The starting design is a 75-residue helical minibinder that sits against a patch made mostly of loops on a DUF3993 domain-containing protein from Lentibacillus. Every structure and effect described here comes from a computed prediction of the interface, with nothing measured.

Target sequence: MSAVPQADNHQKSQAINAKSGAAERKGFQEELSHDQIVSLTDQFMDTILQETDETNKVVQFDTKAGLLNEFTKITTKEVASGYVDFYFREESDGLYIKPTETPPWFQESNGYDMIQKDNKTMKVVQENTTALYGTYTIKLEFTWQENQWYITNIIHE

Starting binder sequence: MKSKSELILEVLEEFIIFSQPRKEMKKIKERLEKEGIESLSEEDLEKIRKALESFIERTGAESAKKVYERLFVEQ

The binder's F15, F55 and A64 gather around target L132, while its E10 and S63 hydrogen bond to the backbone of target A131. In the loop after helix 1, binder E14 hydrogen bonds to target T130, and binder I17 and F18 rest against target L49 and T102. Binder R58 forms a salt bridge with target E101.

Each mutant is built on, and compared with, the best design so far, which I call the parent sequence. Residues belong to the binder unless marked as the target's.

The Q20F/F55K/S63F mutant is predicted to lose much of its affinity for the target. In the parent, F55 on helix 3 lies against target E101, L132 and Y133, and Q20 only grazes the surface. Lysine replaces that aromatic packing with a charge, and phenylalanine at 63 has no hydroxyl to offer target A131. The mutant cannot be placed reliably, and either change could be responsible.

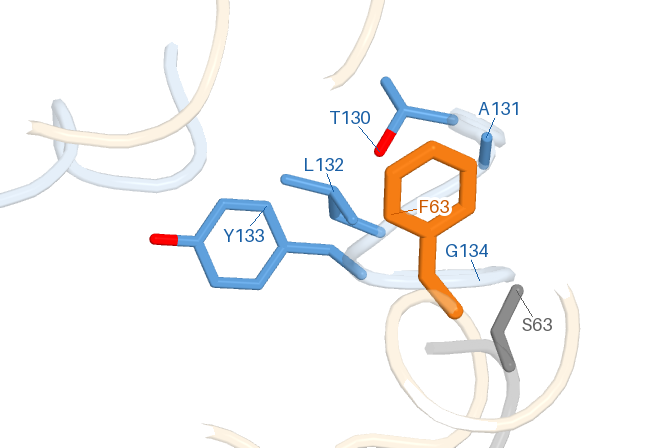
S63F laid onto the parent's pose near target A131, L132 and Y133, with the old side chain gray, the new one orange and target residues blue. Here and below, any dashes link polar atoms that lie close in one sampled model; the text follows the consensus of the predictions, so the two can differ.

For S19Y/F55Y/A64L, the prediction flags a large affinity loss. No dependable binding geometry emerges, so any explanation rests on the parent. There, A64 on helix 4 sits directly against target L132, where leucine may not fit. The added hydroxyl at 55, or the ring replacing the peripheral S19, could also interfere.

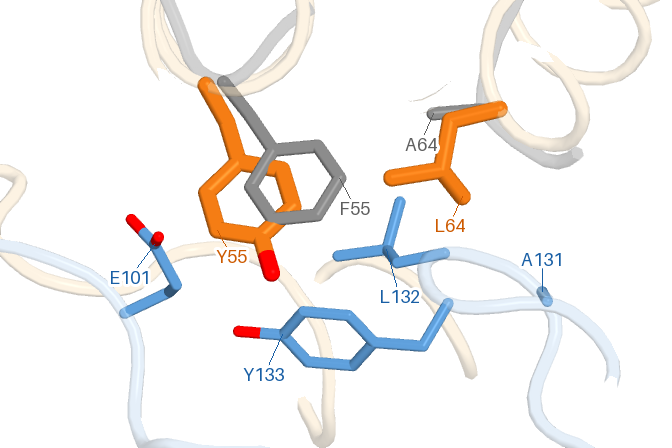
F55Y and A64L overlaid on the parent's pose beside target E101, A131, L132 and Y133.

With F18V/L52F/A64Y, the binder is expected to bind far more weakly than the parent. F18 reaches a broad patch including target I48, L49, Y87 and I97, which valine is probably too short to cover. The other two substitutions add rings near target L132. Lost packing and crowding are both plausible, though there is no trustworthy mutant pose to check.

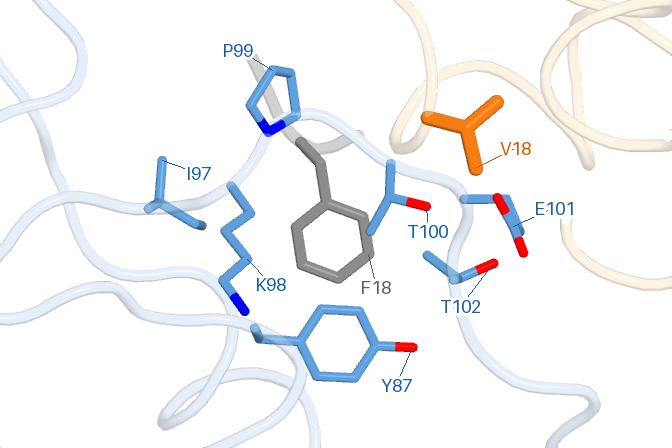
F18V on the parent's pose, with target Y87 and the stretch from I97 to T102.

The F18H/F55R/S63Q variant is predicted to lose affinity. Two phenylalanines that supply hydrophobic contact become polar or charged, and the short serine bonded to target A131 becomes a longer amide. The binding mode is left uncertain, and the three effects cannot be separated.

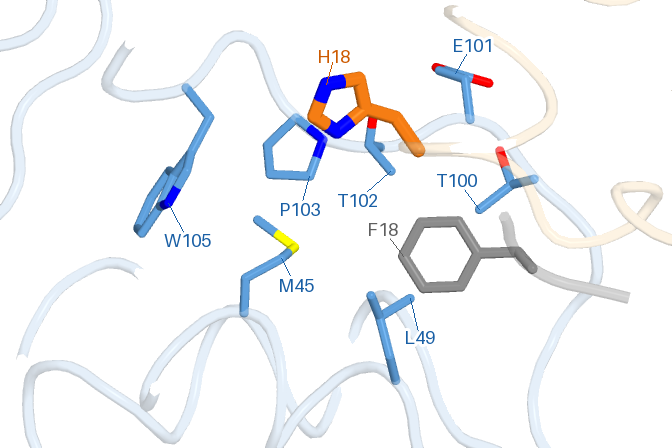
F18H on the parent's pose, near target L49, T102 and W105.

A61V/K66E comes up as a possible affinity loss. Loop residue A61 only brushes target L132, K66 on helix 4 has no consistent partner, and the mutant has no clear placement. These sparse contacts do not explain the result.

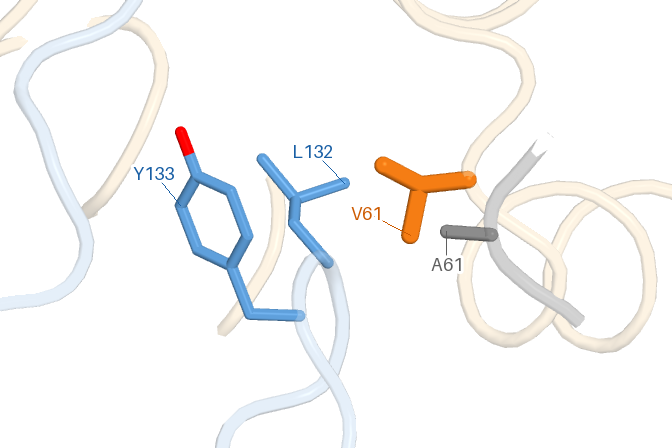
A61V beside target L132 and Y133.

With E10Q/L52F/F55R, modelled binding is much weaker. Glutamine could in principle keep the hydrogen bond from position 10 to target A131, but arginine removes the ring lying on target L132 and Y133, and L52F adds bulk nearby. No convincing complex forms. Each mutant that replaces F55 has done worse, though always with other substitutions alongside.

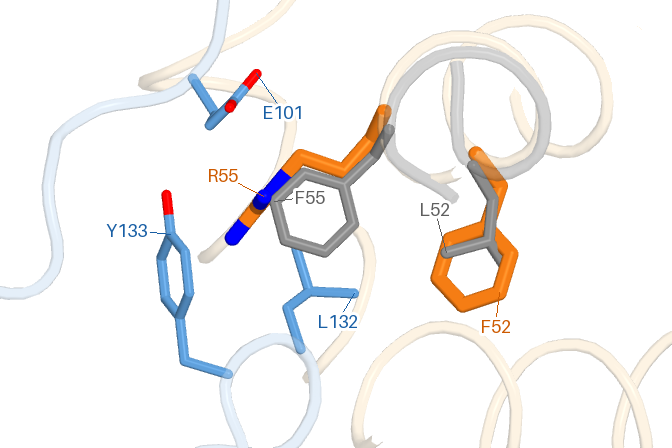
F55R and L52F superimposed on the parent's pose, with target E101, L132 and Y133.

The Q20G/A64I mutant is expected to lose a great deal of affinity. Q20 only skims target E54 and N56, although glycine could loosen helix 2. Isoleucine puts a branched side chain where alanine meets target L132. The pose is unresolved, but the result fits the idea that position 64 has little spare room.

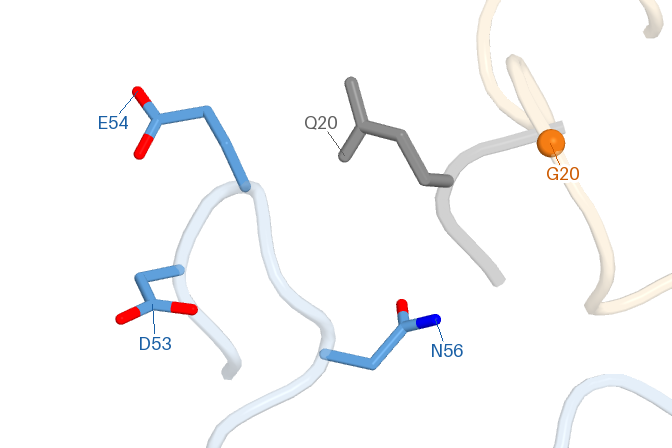
Q20G on the parent's pose, near target D53, E54 and N56.

The prediction for E10Y/V11Y/S19F points to a steep drop in affinity. Three aromatic rings arrive in helix 1 and the following loop, replacing the glutamate bonded to target A131 and two residues that hardly reach the target. They may be too bulky for this fit, though the mutant gives no reliable structure to confirm it.

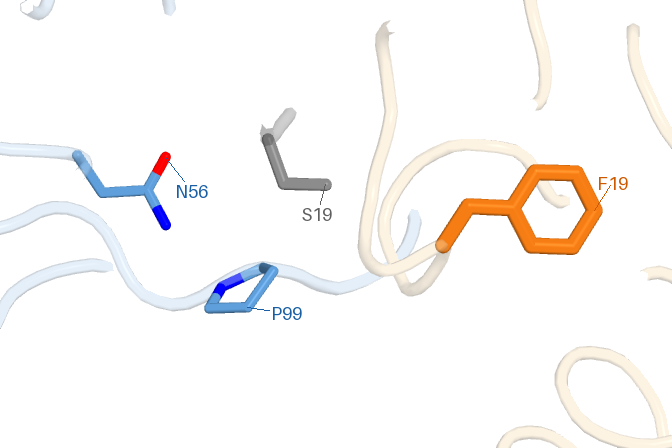
S19F overlaid on the parent's pose beside target N56 and P99.

With I17E/A61K, the binder is predicted to bind more strongly, and this becomes the parent sequence. K61 now lies against target Y133, a contact alanine did not make, while E17 gives up most of isoleucine's packing with target L49 and T102. Elsewhere, E14 adds packing against target T130, and F18 leaves target I48, Y87 and T100. Lysine's long aliphatic stem suits an aromatic neighbour and may account for the gain, but neither substitution is tested alone.

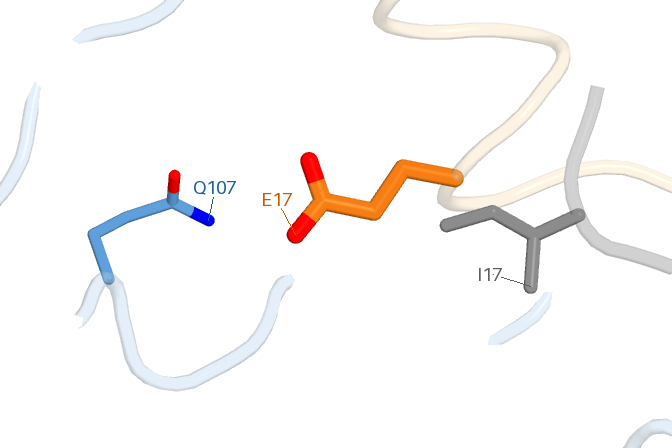
I17E near target Q107, with the old binder laid onto the new pose.

The L52W/K61L variant is computed to lose affinity heavily. It replaces the lysine that has just reached target Y133 and puts tryptophan into helix 3, where leucine only grazed target L132. With no settled pose, I can only suggest lost contact at 61 or crowding at 52.

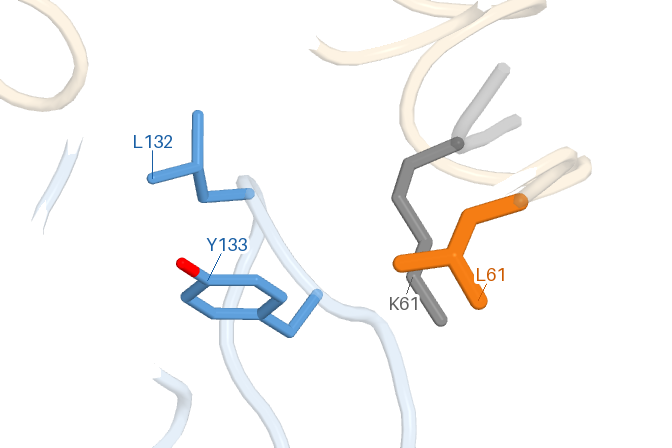
K61L beside target L132 and Y133.

E14W/R22L/K23S is flagged for a large predicted loss of affinity. In the parent, E14 hydrogen bonds to target T130 and to the backbone of target A131, L132 and Y133, a network tryptophan is unlikely to reproduce. On helix 2, R22 rests on target L49 and K23 lightly touches target T52. The mutant cannot be positioned with confidence, so E14W is only the leading suspect.

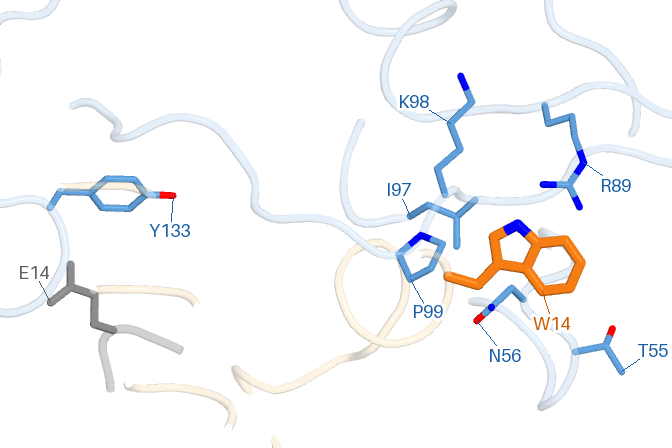
E14W on the parent's pose, with target residues including N56, I97, P99 and Y133.

With R58P/K61L/A64V, predicted binding is far weaker. Proline removes the charge that pairs with target E101 and may distort helix 3. The same mutant replaces the lysine on target Y133 and enlarges the alanine on target L132. Any of these could explain why no clear binding mode remains.

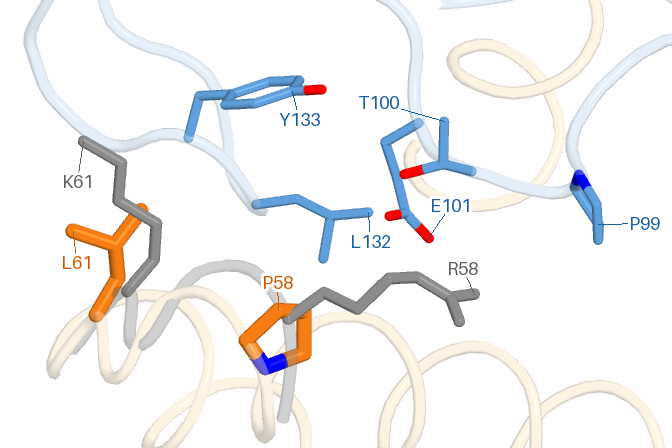
R58P and K61L laid onto the parent's pose, near target T100, E101, L132 and Y133.

The E10F/F15L mutant is expected to lose affinity. F10 hardly reaches target A131, which the glutamate packed against. L15 still meets target L132, and L52 now joins it there. That extra contact evidently does not compensate, perhaps because of the looser fit at 10 or the smaller side chain at 15.

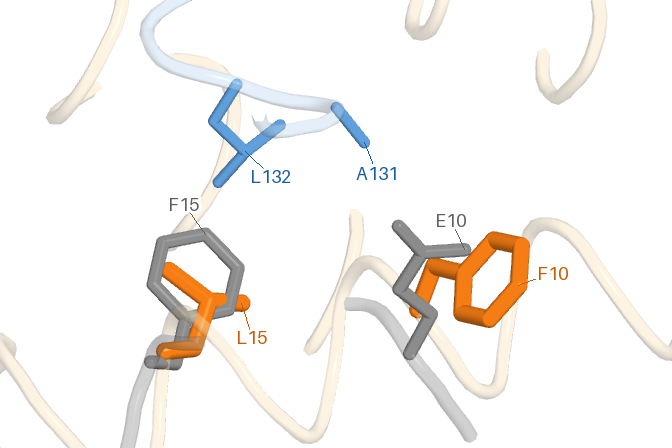
F15L and E10F beside target A131 and L132.

For F18N/K61P/E69D, the calculation signals a large affinity loss. In this parent, F18 lies against target W105 and Y133 while its backbone hydrogen bonds to target T102. Asparagine gives up the ring, and proline replaces the lysine on target Y133 while constraining its loop. E69 has no lasting target contact. The mutant's placement is uncertain, and the blame cannot be assigned to one substitution.

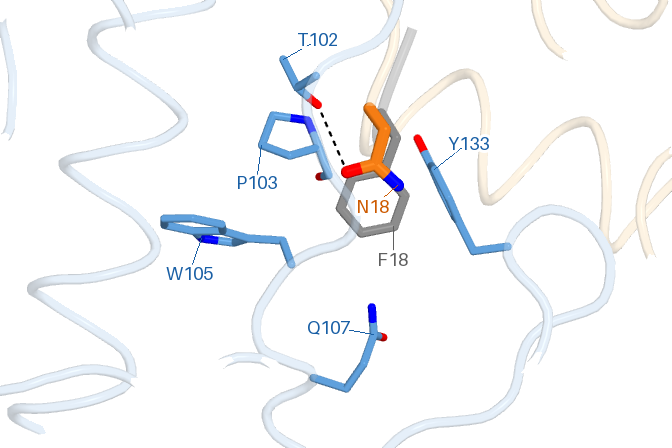
F18N with target T102, W105 and Y133 among the residues shown.

With F18W/S63N, the binder is modelled to bind more weakly. W18 keeps a backbone hydrogen bond to target T102 and packs along target E101, P104 and W105, while L52 and V67 gain contact with target L132. However, N63 merely touches target G134, whereas serine hydrogen bonded to the backbone of target L132 and G134. Those bonds may be worth more than the added packing.

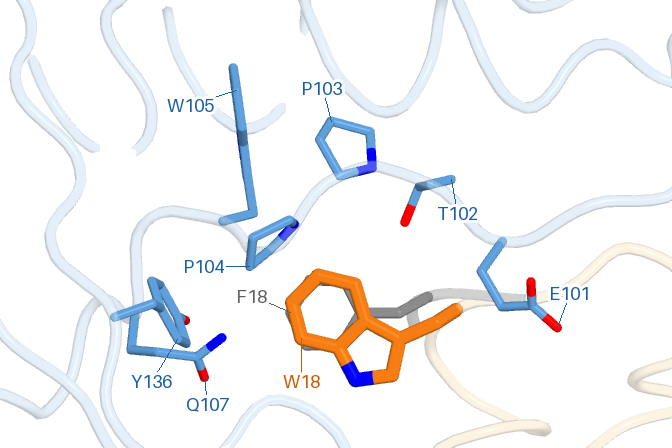
F18W near target E101, T102, P104 and W105.

The F15W/I16P/V67T variant is predicted to gain affinity, and it is carried forward as the parent sequence. On helix 4, T67 turns valine's nonpolar contact with target A131 into a hydrogen bond to its backbone, adding a hydroxyl at almost the same size. The pose also shifts. W15 leaves target L132, and both it and the previously unengaged position 16 sit lightly by target T100 and E101. E14 gains packing on target Y133 but loses its bond to target A131. The new hydrogen bond and a loop stiffened by proline are both reasonable explanations.

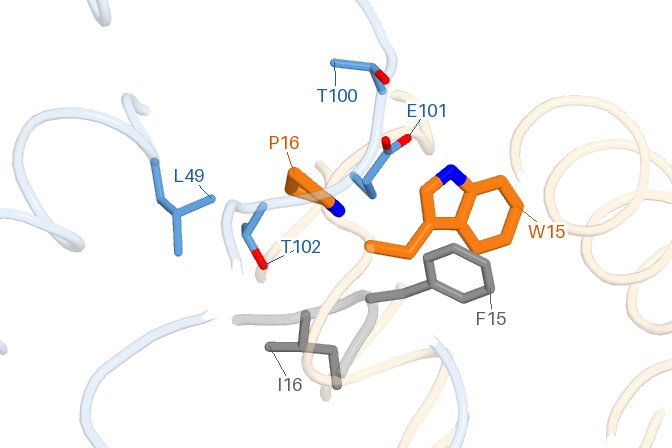
I16P and F15W near target L49, T100, E101 and T102, with the old binder laid onto the new pose.

F18N/P21R/E24I registers as a predicted affinity gain and becomes the parent sequence. After the pose shift, F18 has no stable partner. N18 hydrogen bonds to the backbone of target K98 and T100, pairs its own backbone with that of target T100, and rests against target P99. W15 also settles onto target L132. Positions 21 and 24 on helix 2 make no sustained target contact before or after, so N18 is the likeliest contributor. F18N also appeared in an earlier losing mutant, but with different companions and in a parent where the ring was still in use.

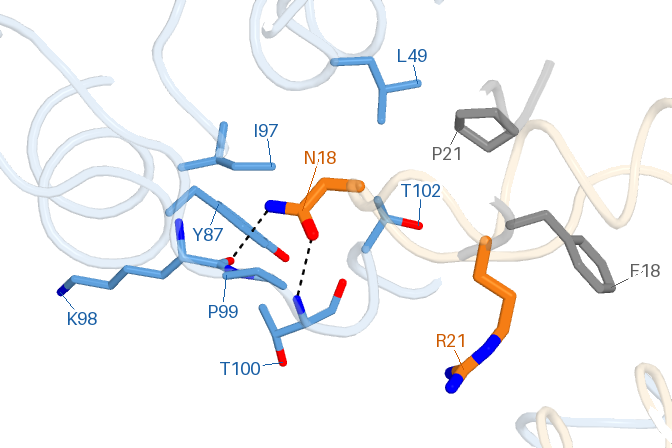
F18N and P21R with target L49, K98, P99 and T100, the old binder overlaid on the new pose.

With R58M/E62P, computed binding is much weaker. Methionine touches target T100 but cannot keep arginine's salt bridge to target E101. Position 62 makes no persistent contact in either form. The lost charge pair is the simplest reading, although proline could also disturb the start of helix 4.

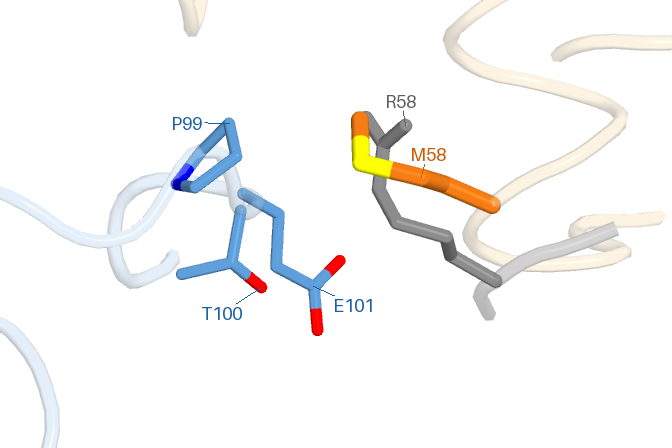
R58M beside target P99, T100 and E101.

The best design overall carries F15W, I16P, I17E, F18N, P21R, E24I, A61K and V67T. It is predicted to bind far better than the starting design, and its interface is modelled with confidence.

Final binder sequence: MKSKSELILEVLEEWPENSQRRKIMKKIKERLEKEGIESLSEEDLEKIRKALESFIERTGKESAKKTYERLFVEQ

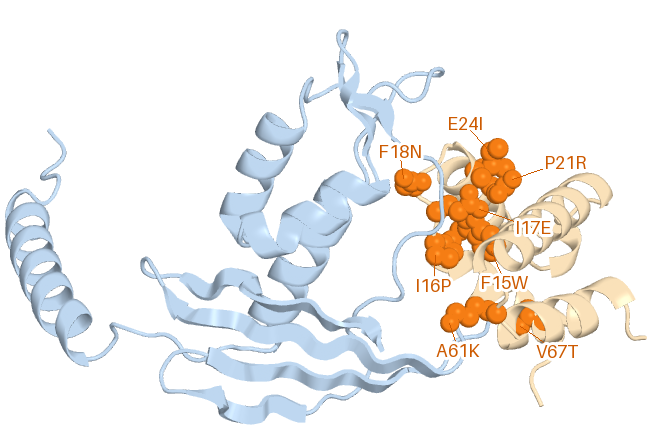
The whole final complex, with the target pale blue, the binder pale orange and the side chains that differ from the start as orange spheres.

The predictions favor a binder that surrounds target L132 with nonpolar side chains and offers hydrogen bonds to the target's loop backbones. For the packing, that means aromatics at 15 and 55 and a small alanine at 64. Proline at 16 also suits the final pose, where it meets target L132 and Y133 and pairs its backbone with target T102. For the hydrogen bonds, the favored side chains are polar: E10 and T67 for target A131, S63 for target L132 and G134, and N18 for target K98 and T100. Arginine at 58 supplies the charge partner for target E101, with T59 packed alongside, while Q20 bonds to target T52 and R22 rests on target L49.

The predictions disfavor extra bulk at 52, 63 or 64, polar or charged replacements for F55, and loss of the positive charge at 58. E14 and K61 also look worth keeping, although neither is among the final interface contacts. All of these preferences come from combined substitutions, and position 18 suggests that the best side chain can depend on the pose, so check what a residue touches in the current parent before changing it.